# Recognizing a mixed surface on an AhpD family protein

This site asks a binder to cover exposed hydrophobic side chains while accommodating the charges and backbone groups around them. The target is an alkylhydroperoxidase AhpD family core domain protein from Verrucomicrobiota, and the binder is a helical miniprotein of 92 residues. Every structure and outcome here is computed, and no affinity has been measured.

Target sequence: MNRIKLIQAETATAGTAALYQAVKTKLGLVPNMVKAMGNSSVALEGYLGLSGAVSKGSLRPATREKIALLLAEANQCDYCLRAHSAISGSLKIPQDEISDARRGVTPNAKEQALLNLAQAILETQGAVSEQDFSDAKRAGVSDEEIAEVAANVALNIYTNYFNRLAQTENDFPAVDTDTRQSA

Starting binder: QDEDEDIEEELEALKKRLRKLIDELEEAEDDDDDDDAEEIREEFREAMEEAKELLQKLVEKDPNNPAAFELFAYIIFANQVVDHNEGKEEEQ

In silico complex, binder last:
């Protein structure tokens, strides 16, 4: 149930309509989250701008999806969990790795350090302890990667909080990575 | 019906083609071969246009089509890989 309107293209402001066209050109579809953000062209533009920037960074797409899964689980965003589970499945991330990433666990040691840093940023609201920061550096996380992890955390907090606030109706189908059946 | 089976076959072929092109793009990136990477990106753009056309057909028939959102997820991941590749070239 949508708590705020899903803005349709025919009733959108000119700014929002132009942003919808850009999303449709790149991805072929305007998902419900974008239509909910479309209530404000500047809120939508902010999301698209940050999302577009981090996608060109040094963090690999699979790593960014695992960060997204970790945050979506921690912030209890069902919309985000379904979306990122579907995207991760398309990246051929194994189902057990998808489930593990939701818990902040991954098999690669450097990627584990990146997830640990993302979780520390989230849990401390940026005041990461000296121990956790040193652990990341020892694992080979560069300053460039630290900056990008922070940007990805902020991006996911925005989408997580937005979709929970808006109660965005999920247009992504349920996937087997749903943990509703787990103990 | 025959049309649904044709669409399913087209969908699977397109996913396979996109996956192969992504793998080739990553290989060209590792070899530092700019000419091969650009050729692969051009083929990728063509495959992506076909994917977006198929997505529109699926959504037009049924806005809640699970296959449409499965293809959408593929398109999202494919764009993430291309964006990452382009970002590495811009840094170098």
């Amino acid at each position: 149930m949508n708590r705020i309107k899903l803005i349709q293209a025919e009733t959108a402001t000119a700014g929002t309509a132009a942003l919808y066209q850009a999303v449709k050109t790149k991805l072929g579809l305007v998902p419900n989250m974008v239509k909910a953000m479309g209530n404000s062209s500047v809120a939508l533009e902010g999301y698209l701008g940050l999302s577009g920037a981090v996608s060109k960074g040094s963090l690999r797409p699979a790593t960014r999806e695992k960060i997204a899964l970790l945050l979506a689980e921690a912030n209890q965003c069902d919309y985000c969990l379904r979306a990122h589970s579907a995207i991760s499945g398309s990246l051929k991330i194994p189902q057990d790795e998808i489930s593990d990433a939701r818990r902040g666990v991954t098999p690669n040691a450097k990627e584990q350090a990146l997830l640990n840093l993302a979780q520390a940023i989230l849990e401390t609201q940026g005041a990461v302890s000296e121990q956790d920061f040193s652990d990341a550096k020892r694992a080979g996380v560069s300053d460039e990667e630290i900056a990008e992890v922070a940007a990805n955390v902020a991006l996911n907090i925005y989408t997580n909080y937005f979709n929970r606030l808006a109660q965005t109706e999920n247009d992504f189908p349920a996937v087997d990575t749903d943990t509703r059946q787990s103990a | 019906q025959d049309e649904d089976e044709d669409i399913e076959e087209e969908l699977e072929a397109l996913k396979k083609r996109l996956r192969k092109l992504i793998d080739e793009l990553e290989e060209a990136e590792d070899d530092d071969d700019d000419d091969d990477a650009e050729e692969i990106r051009e083929e990728f753009r063509e495959a992506m246009e076909e994917a977006k056309e198929l997505l529109q057909k699926l959504v037009e028939k049924d806005p809640n089509n699970p296959a449409a959102f499965e293809l959408f997820a593929y398109i999202i991941f494919a764009n993430q890989v291309v964006d990452h590749n382009e970002g590495k070239e811009e840094e170098q």

Each round mutates the best design so far and is judged against it. Mutated residues belong to the binder, and the residues they touch belong to the target.

## The central helix and its flanks

Round 1 puts arginine in place of Lys52, aspartate in place of Gln56, glutamine in place of Glu70 and isoleucine in place of Ala73. Lys52 hydrogen-bonds to the Thr25 backbone, Ala73 rests against Ala86 and Ile87, and the others make glancing contacts. Predicted engagement with the target fades. Asp56 pairs with Lys24 and Ile73 reaches further, but Arg52 loses the hydrogen bond, which may outweigh those gains.

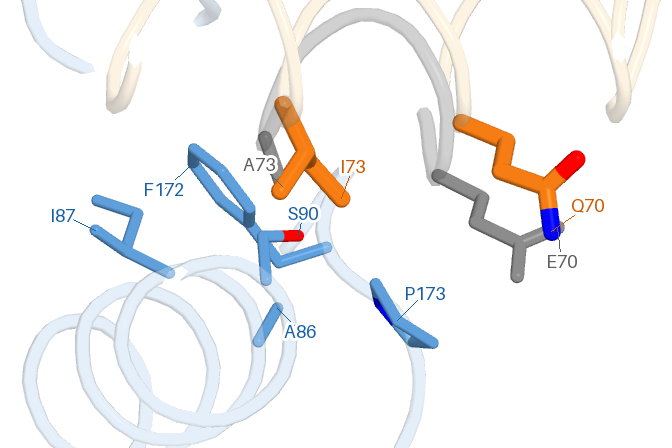
Isoleucine in place of Ala73 and glutamine in place of Glu70 near target Ile87 and Ser90, with old side chains gray, new ones orange and target residues blue. Dashes in these pictures mark polar contacts in a single prediction; only those that persist from model to model count as bonds in the text.

Round 2 tries tryptophan in place of Ala73, leucine in place of Ile75, valine in place of Ile76 and leucine in place of His84. Both isoleucines touch Leu27, while His84 hydrogen-bonds to the Ser55 and Gly57 backbones. Once these enter, predicted binding becomes far weaker. No reliable binding geometry emerges, and crowding by tryptophan is one possible cause.

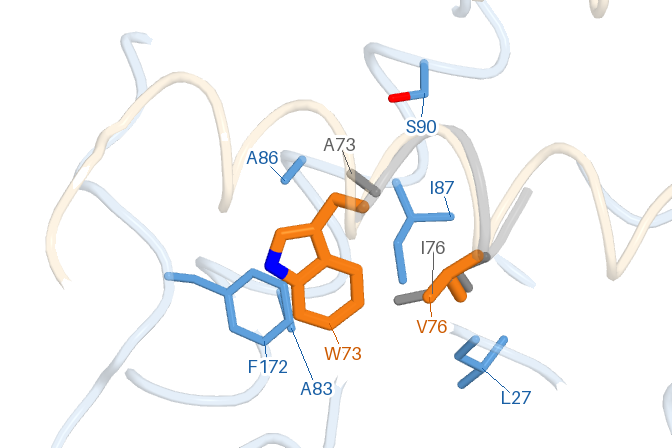
Tryptophan in place of Ala73 and valine in place of Ile76, laid onto the earlier pose near target Leu27, Ala86 and Ile87.

Round 3 places leucine in place of Phe69, aspartate in place of Glu70 and leucine in place of Val81. Phe69 spans Leu29, Asp171, Phe172 and Pro173, whereas the others only brush the target. Modelled binding deteriorates. Leu69 misses Leu29, perhaps because its branched chain lacks the reach.

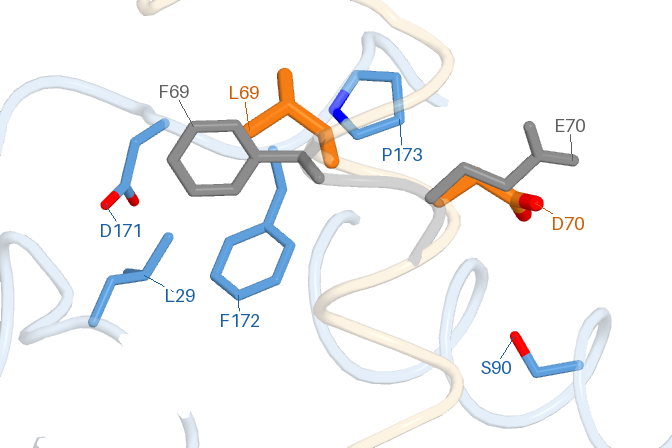
Leucine in place of Phe69 and aspartate in place of Glu70, near target Leu29, Ser90 and Phe172.

Round 4 returns to that position with methionine in place of Phe69, adding glutamine in place of Lys88 and lysine in place of Glu91. Lys88 grazes Lys56, and Glu91 lies near the like-charged Glu144. With these included, the binder is expected to outbind the starting design, and all three carry forward. Met69 keeps Leu29, Gln88 hydrogen-bonds to the Gly57 backbone, and Lys91 bonds to Ser58 and forms a salt bridge with Glu144. Turning repulsion into attraction plausibly helps, though no mutation is tested alone.

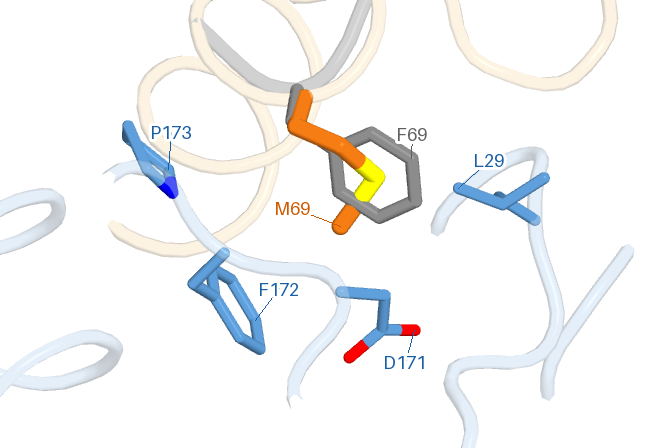
Methionine in place of Phe69, beside target Leu29, Asp171, Phe172 and Pro173.

Round 5 introduces glutamate in place of Ala73, serine in place of Ile75, glycine in place of Asp83 and lysine in place of Gln88. The first two sites touch hydrophobic side chains, Asp83 pairs with Lys26, and Gln88 bonds to Gly57. The modelled interface is much less stable, with no dependable placement. Burying a carboxylate and stripping away hydrophobic contact could both contribute.

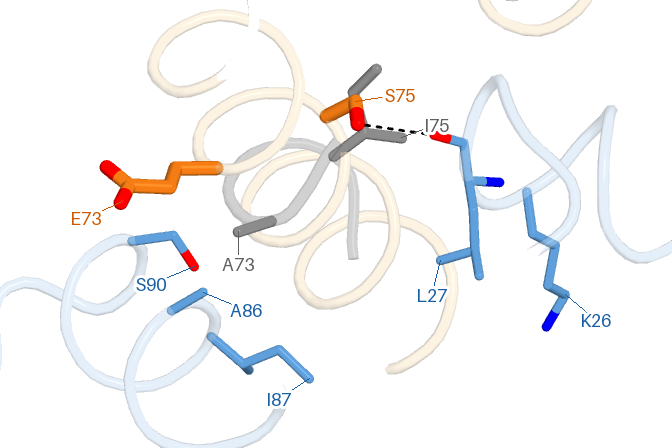
Glutamate in place of Ala73 and serine in place of Ile75, near target Leu27, Ala86 and Ile87.

## Around target Ser90 and Lys92

Round 6 brings tyrosine in place of Arg19, methionine in place of Ile22, glycine in place of Ala51 and methionine in place of Phe77. Arg19 lies against Lys92, Phe77 covers Ser90 and Leu91, and the others have no lasting contact. Predicted engagement intensifies, and all four are kept. Tyr19 and the binder's Ala73 gain hydrogen bonds to Ser90, Met77 preserves the packing, and the binder's Glu86 pairs with Lys56. These bonds, and the removal of a positive charge beside Lys92, may offset two salt bridges lost elsewhere.

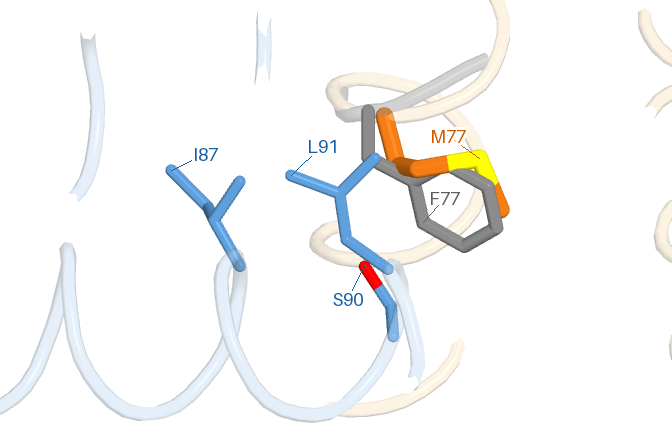
Methionine in place of Phe77, beside target Ile87, Ser90 and Leu91.

## The patch around target Leu27 and Leu29

Round 7 uses glutamate in place of Tyr19, phenylalanine in place of Leu55, isoleucine in place of Phe72 and phenylalanine in place of Tyr74. Tyr19 and Tyr74 meet Ser90, Leu55 covers Gly28 and Leu29, and Phe72 spans Leu27, Leu29, Pro31 and Phe172. Once these are introduced, the design is a weaker binder by prediction. Ile72 retains only Leu29 and Glu19 loses the Ser90 hydrogen bond, both plausible costs.

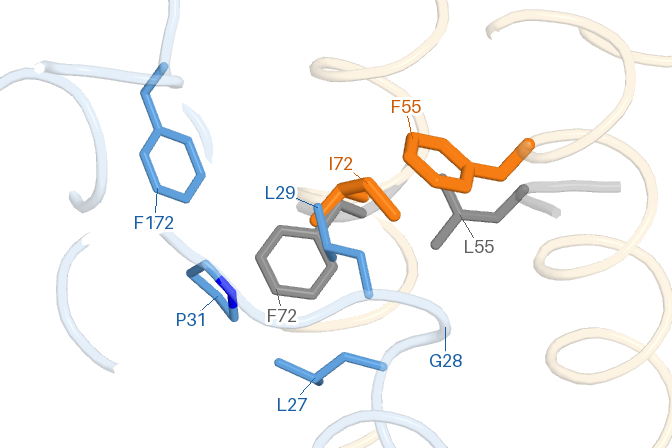
Isoleucine in place of Phe72 and phenylalanine in place of Leu55, near target Leu27, Gly28 and Leu29.

Round 8 sets glycine in place of Glu26, leucine in place of Phe72, leucine in place of Ile76 and aspartate in place of Gly87. Alongside Phe72, Ile76 bridges Leu27 and Ile87; Gly87 skims Lys56, and Glu26 has no stable partner. Computed binding deteriorates sharply. Leu72 misses Pro31, and the binder's Met69, Asn79 and His84 each lose a contact, suggesting that the helix sits less snugly.

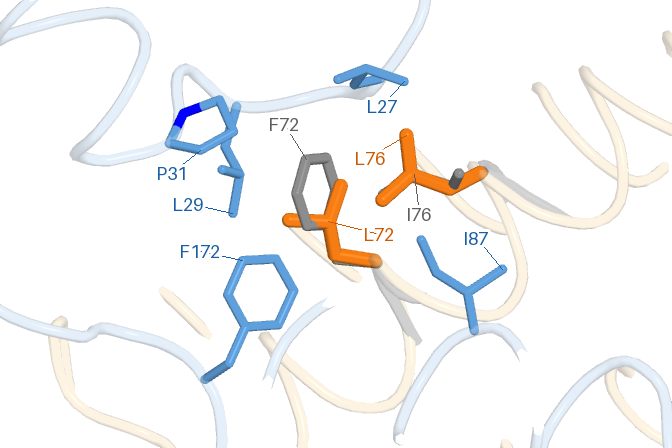
Leucine in place of both Phe72 and Ile76, near target Leu27, Pro31 and Ile87.

## The rim at target Lys26 and the neighboring patch

Round 9 has glycine in place of Gln1, leucine in place of Ile75 and serine in place of Asp83. Gln1 makes no regular contact, Ile75 touches Leu27, and Asp83 bonds to Lys26 and Ser55. With these present, the binder is predicted to track the best design so far closely, and they are not adopted. Leu75 loosens its contact and Ser83 loses both bonds. Water competes for polar groups at a rim, which may explain the tolerance.

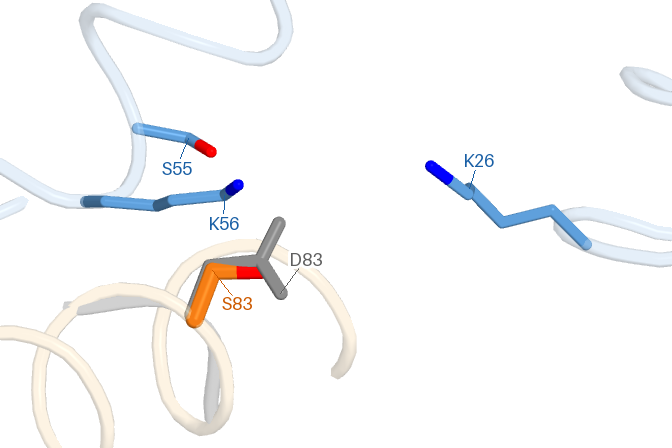
Serine in place of Asp83, beside target Lys26, Ser55 and Lys56.

Round 10 combines aspartate in place of Glu26, tyrosine in place of Phe72, serine in place of Asn79 and asparagine in place of Asp83. The newly varied site, Asn79, hydrogen-bonds to the Lys26 backbone. The modelled interface is about as stable as before, and the best design so far stands. Tyr72 keeps the ring's contacts and bonds to the Leu29 backbone, possibly compensating for polar bonds lost at binder positions 79 and 83.

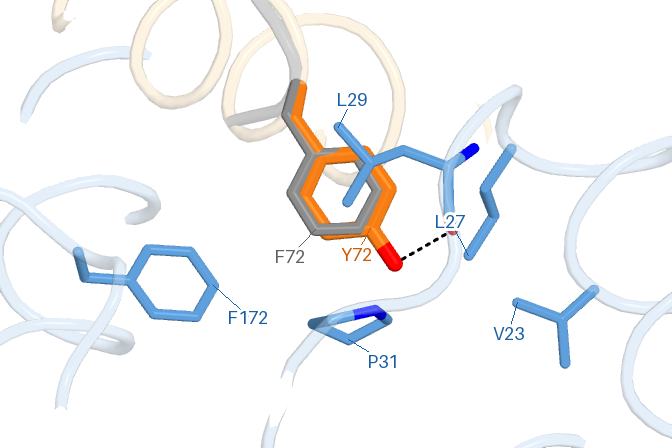
Tyrosine in place of Phe72, among target Leu27, Leu29, Pro31 and Phe172.

Round 11 tests glutamate in place of Tyr19, lysine in place of Phe72, glutamate in place of Asn79 and threonine in place of Gly87. These sites face Ser90, the leucine patch, Lys26 and Lys56, respectively. Predicted engagement fades steeply. Lys72 forms a salt bridge with Asp171 but leaves Leu27, and hydrogen bonds to Ser90 and Lys26 disappear. The new ion pair probably cannot repay these losses.

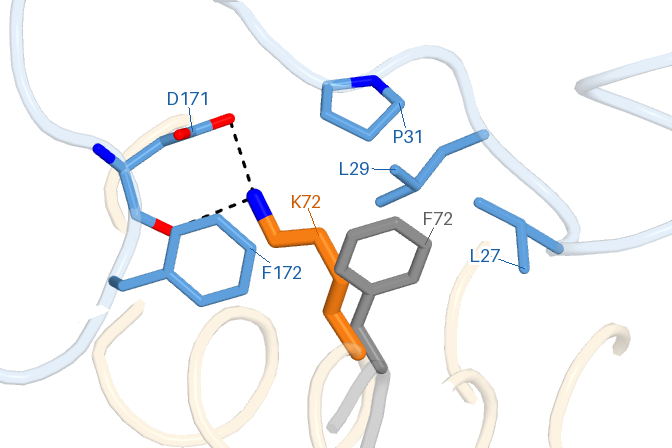
Lysine in place of Phe72, near target Leu29, Asp171 and Phe172.

## Between target Leu29 and Phe172

Round 12 installs asparagine in place of Tyr19, histidine in place of Met69 and tyrosine in place of Asp83. Met69 touches Leu29, Asp171 and Phe172, while Tyr19 bonds to Ser90 and Asp83 to Lys26. Once these are made, expected binding is far weaker. His69 bonds to the Asp171 backbone but abandons Phe172, and Asn19 misses Ser90. Trading hydrophobic for polar contact may be part of the cost.

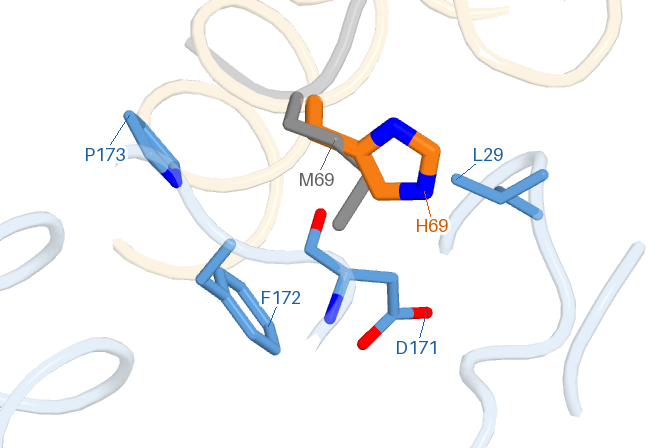
Histidine in place of Met69, near target Leu29, Asp171 and Phe172.

Round 13 puts isoleucine in place of Met69, serine in place of Phe72, isoleucine in place of Tyr74 and phenylalanine in place of Ile76. Together the original residues cover the leucine patch, Phe172, Ile87 and Ser90. Modelled binding deteriorates greatly. Ile69 touches only Phe172, and Ser72 gives up Pro31 and Phe172, probably leaving the patch poorly covered.

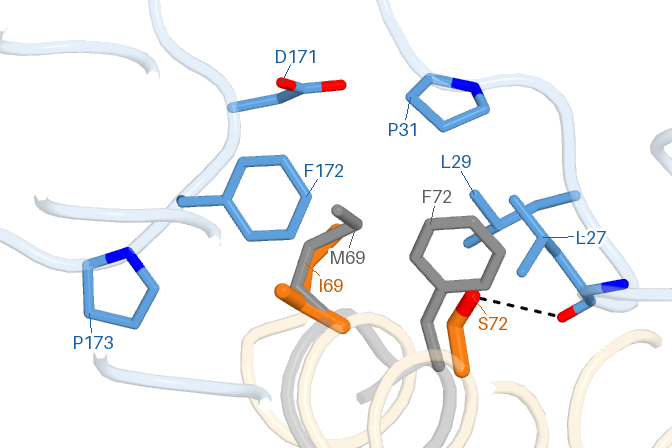
Isoleucine in place of Met69 and serine in place of Phe72, near target Leu27, Leu29 and Phe172.

## Target Gly28 and the helix bearing Ile87

Round 14 tries aspartate in place of Glu29, tyrosine in place of Leu55 and aspartate in place of Glu86. Glu29 has no persistent contact, Leu55 covers Gly28 and Leu29, and Glu86 pairs with Lys56. With these included, the binder is predicted to fall far behind. Tyr55 leaves Gly28 and Asp86 loses the salt bridge. That bridge also vanishes in rounds 9 and 10 without evident harm, so the contacts explain little of the drop.

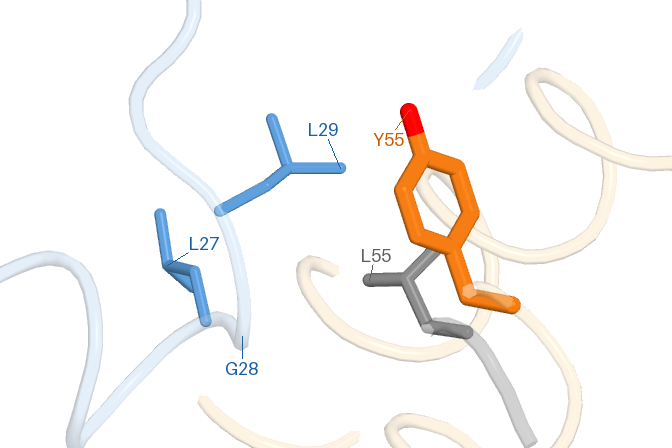
Tyrosine in place of Leu55, beside target Leu27, Gly28 and Leu29.

Round 15 introduces tryptophan in place of Ala73, leucine in place of Met77 and isoleucine in place of Val81. Ala73 sits against Ala86 and Ile87, Met77 covers Ser90 and Leu91, and Val81 brushes Pro61. The computed interface is much less stable. Trp73 touches more residues, yet its Ser90 hydrogen bond goes, as do the binder's Met69 contact with Leu29 and Asn79 contact with Leu27. The bulky ring may wedge the surfaces apart.

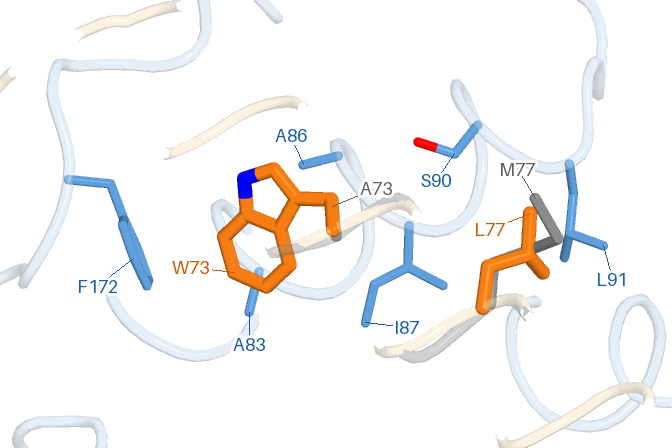
Tryptophan in place of Ala73 and leucine in place of Met77, near target Ala86, Ile87 and Leu91.

Round 16 uses tryptophan in place of Met69, isoleucine in place of Tyr74 and glutamate in place of Met77. Met69 links Leu29 with Phe172, and the other two lie on Ser90. Predicted engagement fades. Trp69 keeps its predecessor's contacts and adds Pro173, but Glu77 approaches the target's Glu65, a plausible source of repulsion.

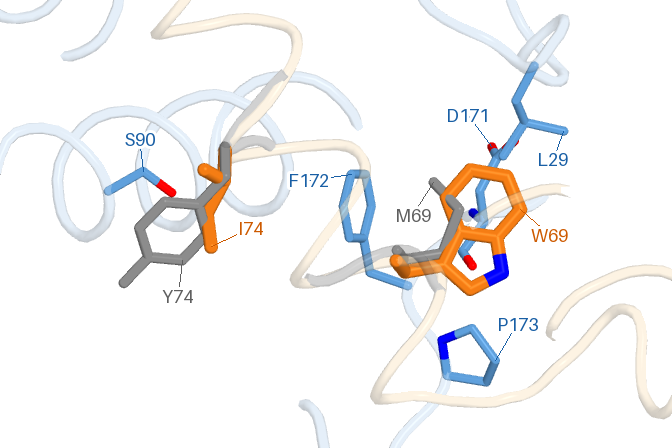
Tryptophan in place of Met69 and isoleucine in place of Tyr74, near target Leu29, Ser90 and Phe172.

## What the target asks of a binder

The best design overall is that of round 6, which includes the mutations of round 4. It has a confidently modelled interface and is predicted to bind better than the start.

Final binder: QDEDEDIEEELEALKKRLYKLMDELEEAEDDDDDDDAEEIREEFREAMEEGKELLQKLVEKDPNNPAAMELFAYIIMANQVVDHNEGQEEKQ

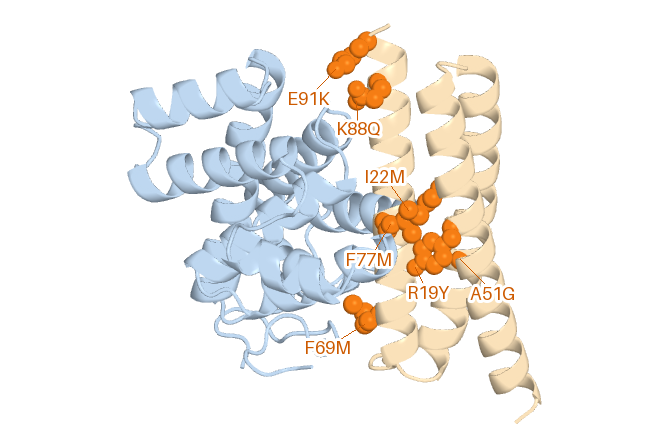
The final complex, with the target pale blue, the binder pale orange and side chains that differ from the start as orange spheres.

Because mutations come in groups, individual preferences remain inferences. The predictions favor a hydrophobic center on the binder: an aromatic ring at 72 over the leucine patch, methionine at 69 reaching both Leu29 and Phe172, a small alanine at 73, isoleucine at 76, leucine at 55 and an uncharged side chain such as methionine at 77.

Around that center, they favor the binder's Tyr19, Lys52, His84 and Gln88 bonding to target backbone, and its Lys91 opposite the target's Glu144. Binder positions 79 and 83 appear tolerant of small polar substitutes. The changes to avoid are bulk at 73, aromatic rings at 55, loss of the ring at 72, and charges within the hydrophobic center, even when they bring an extra salt bridge.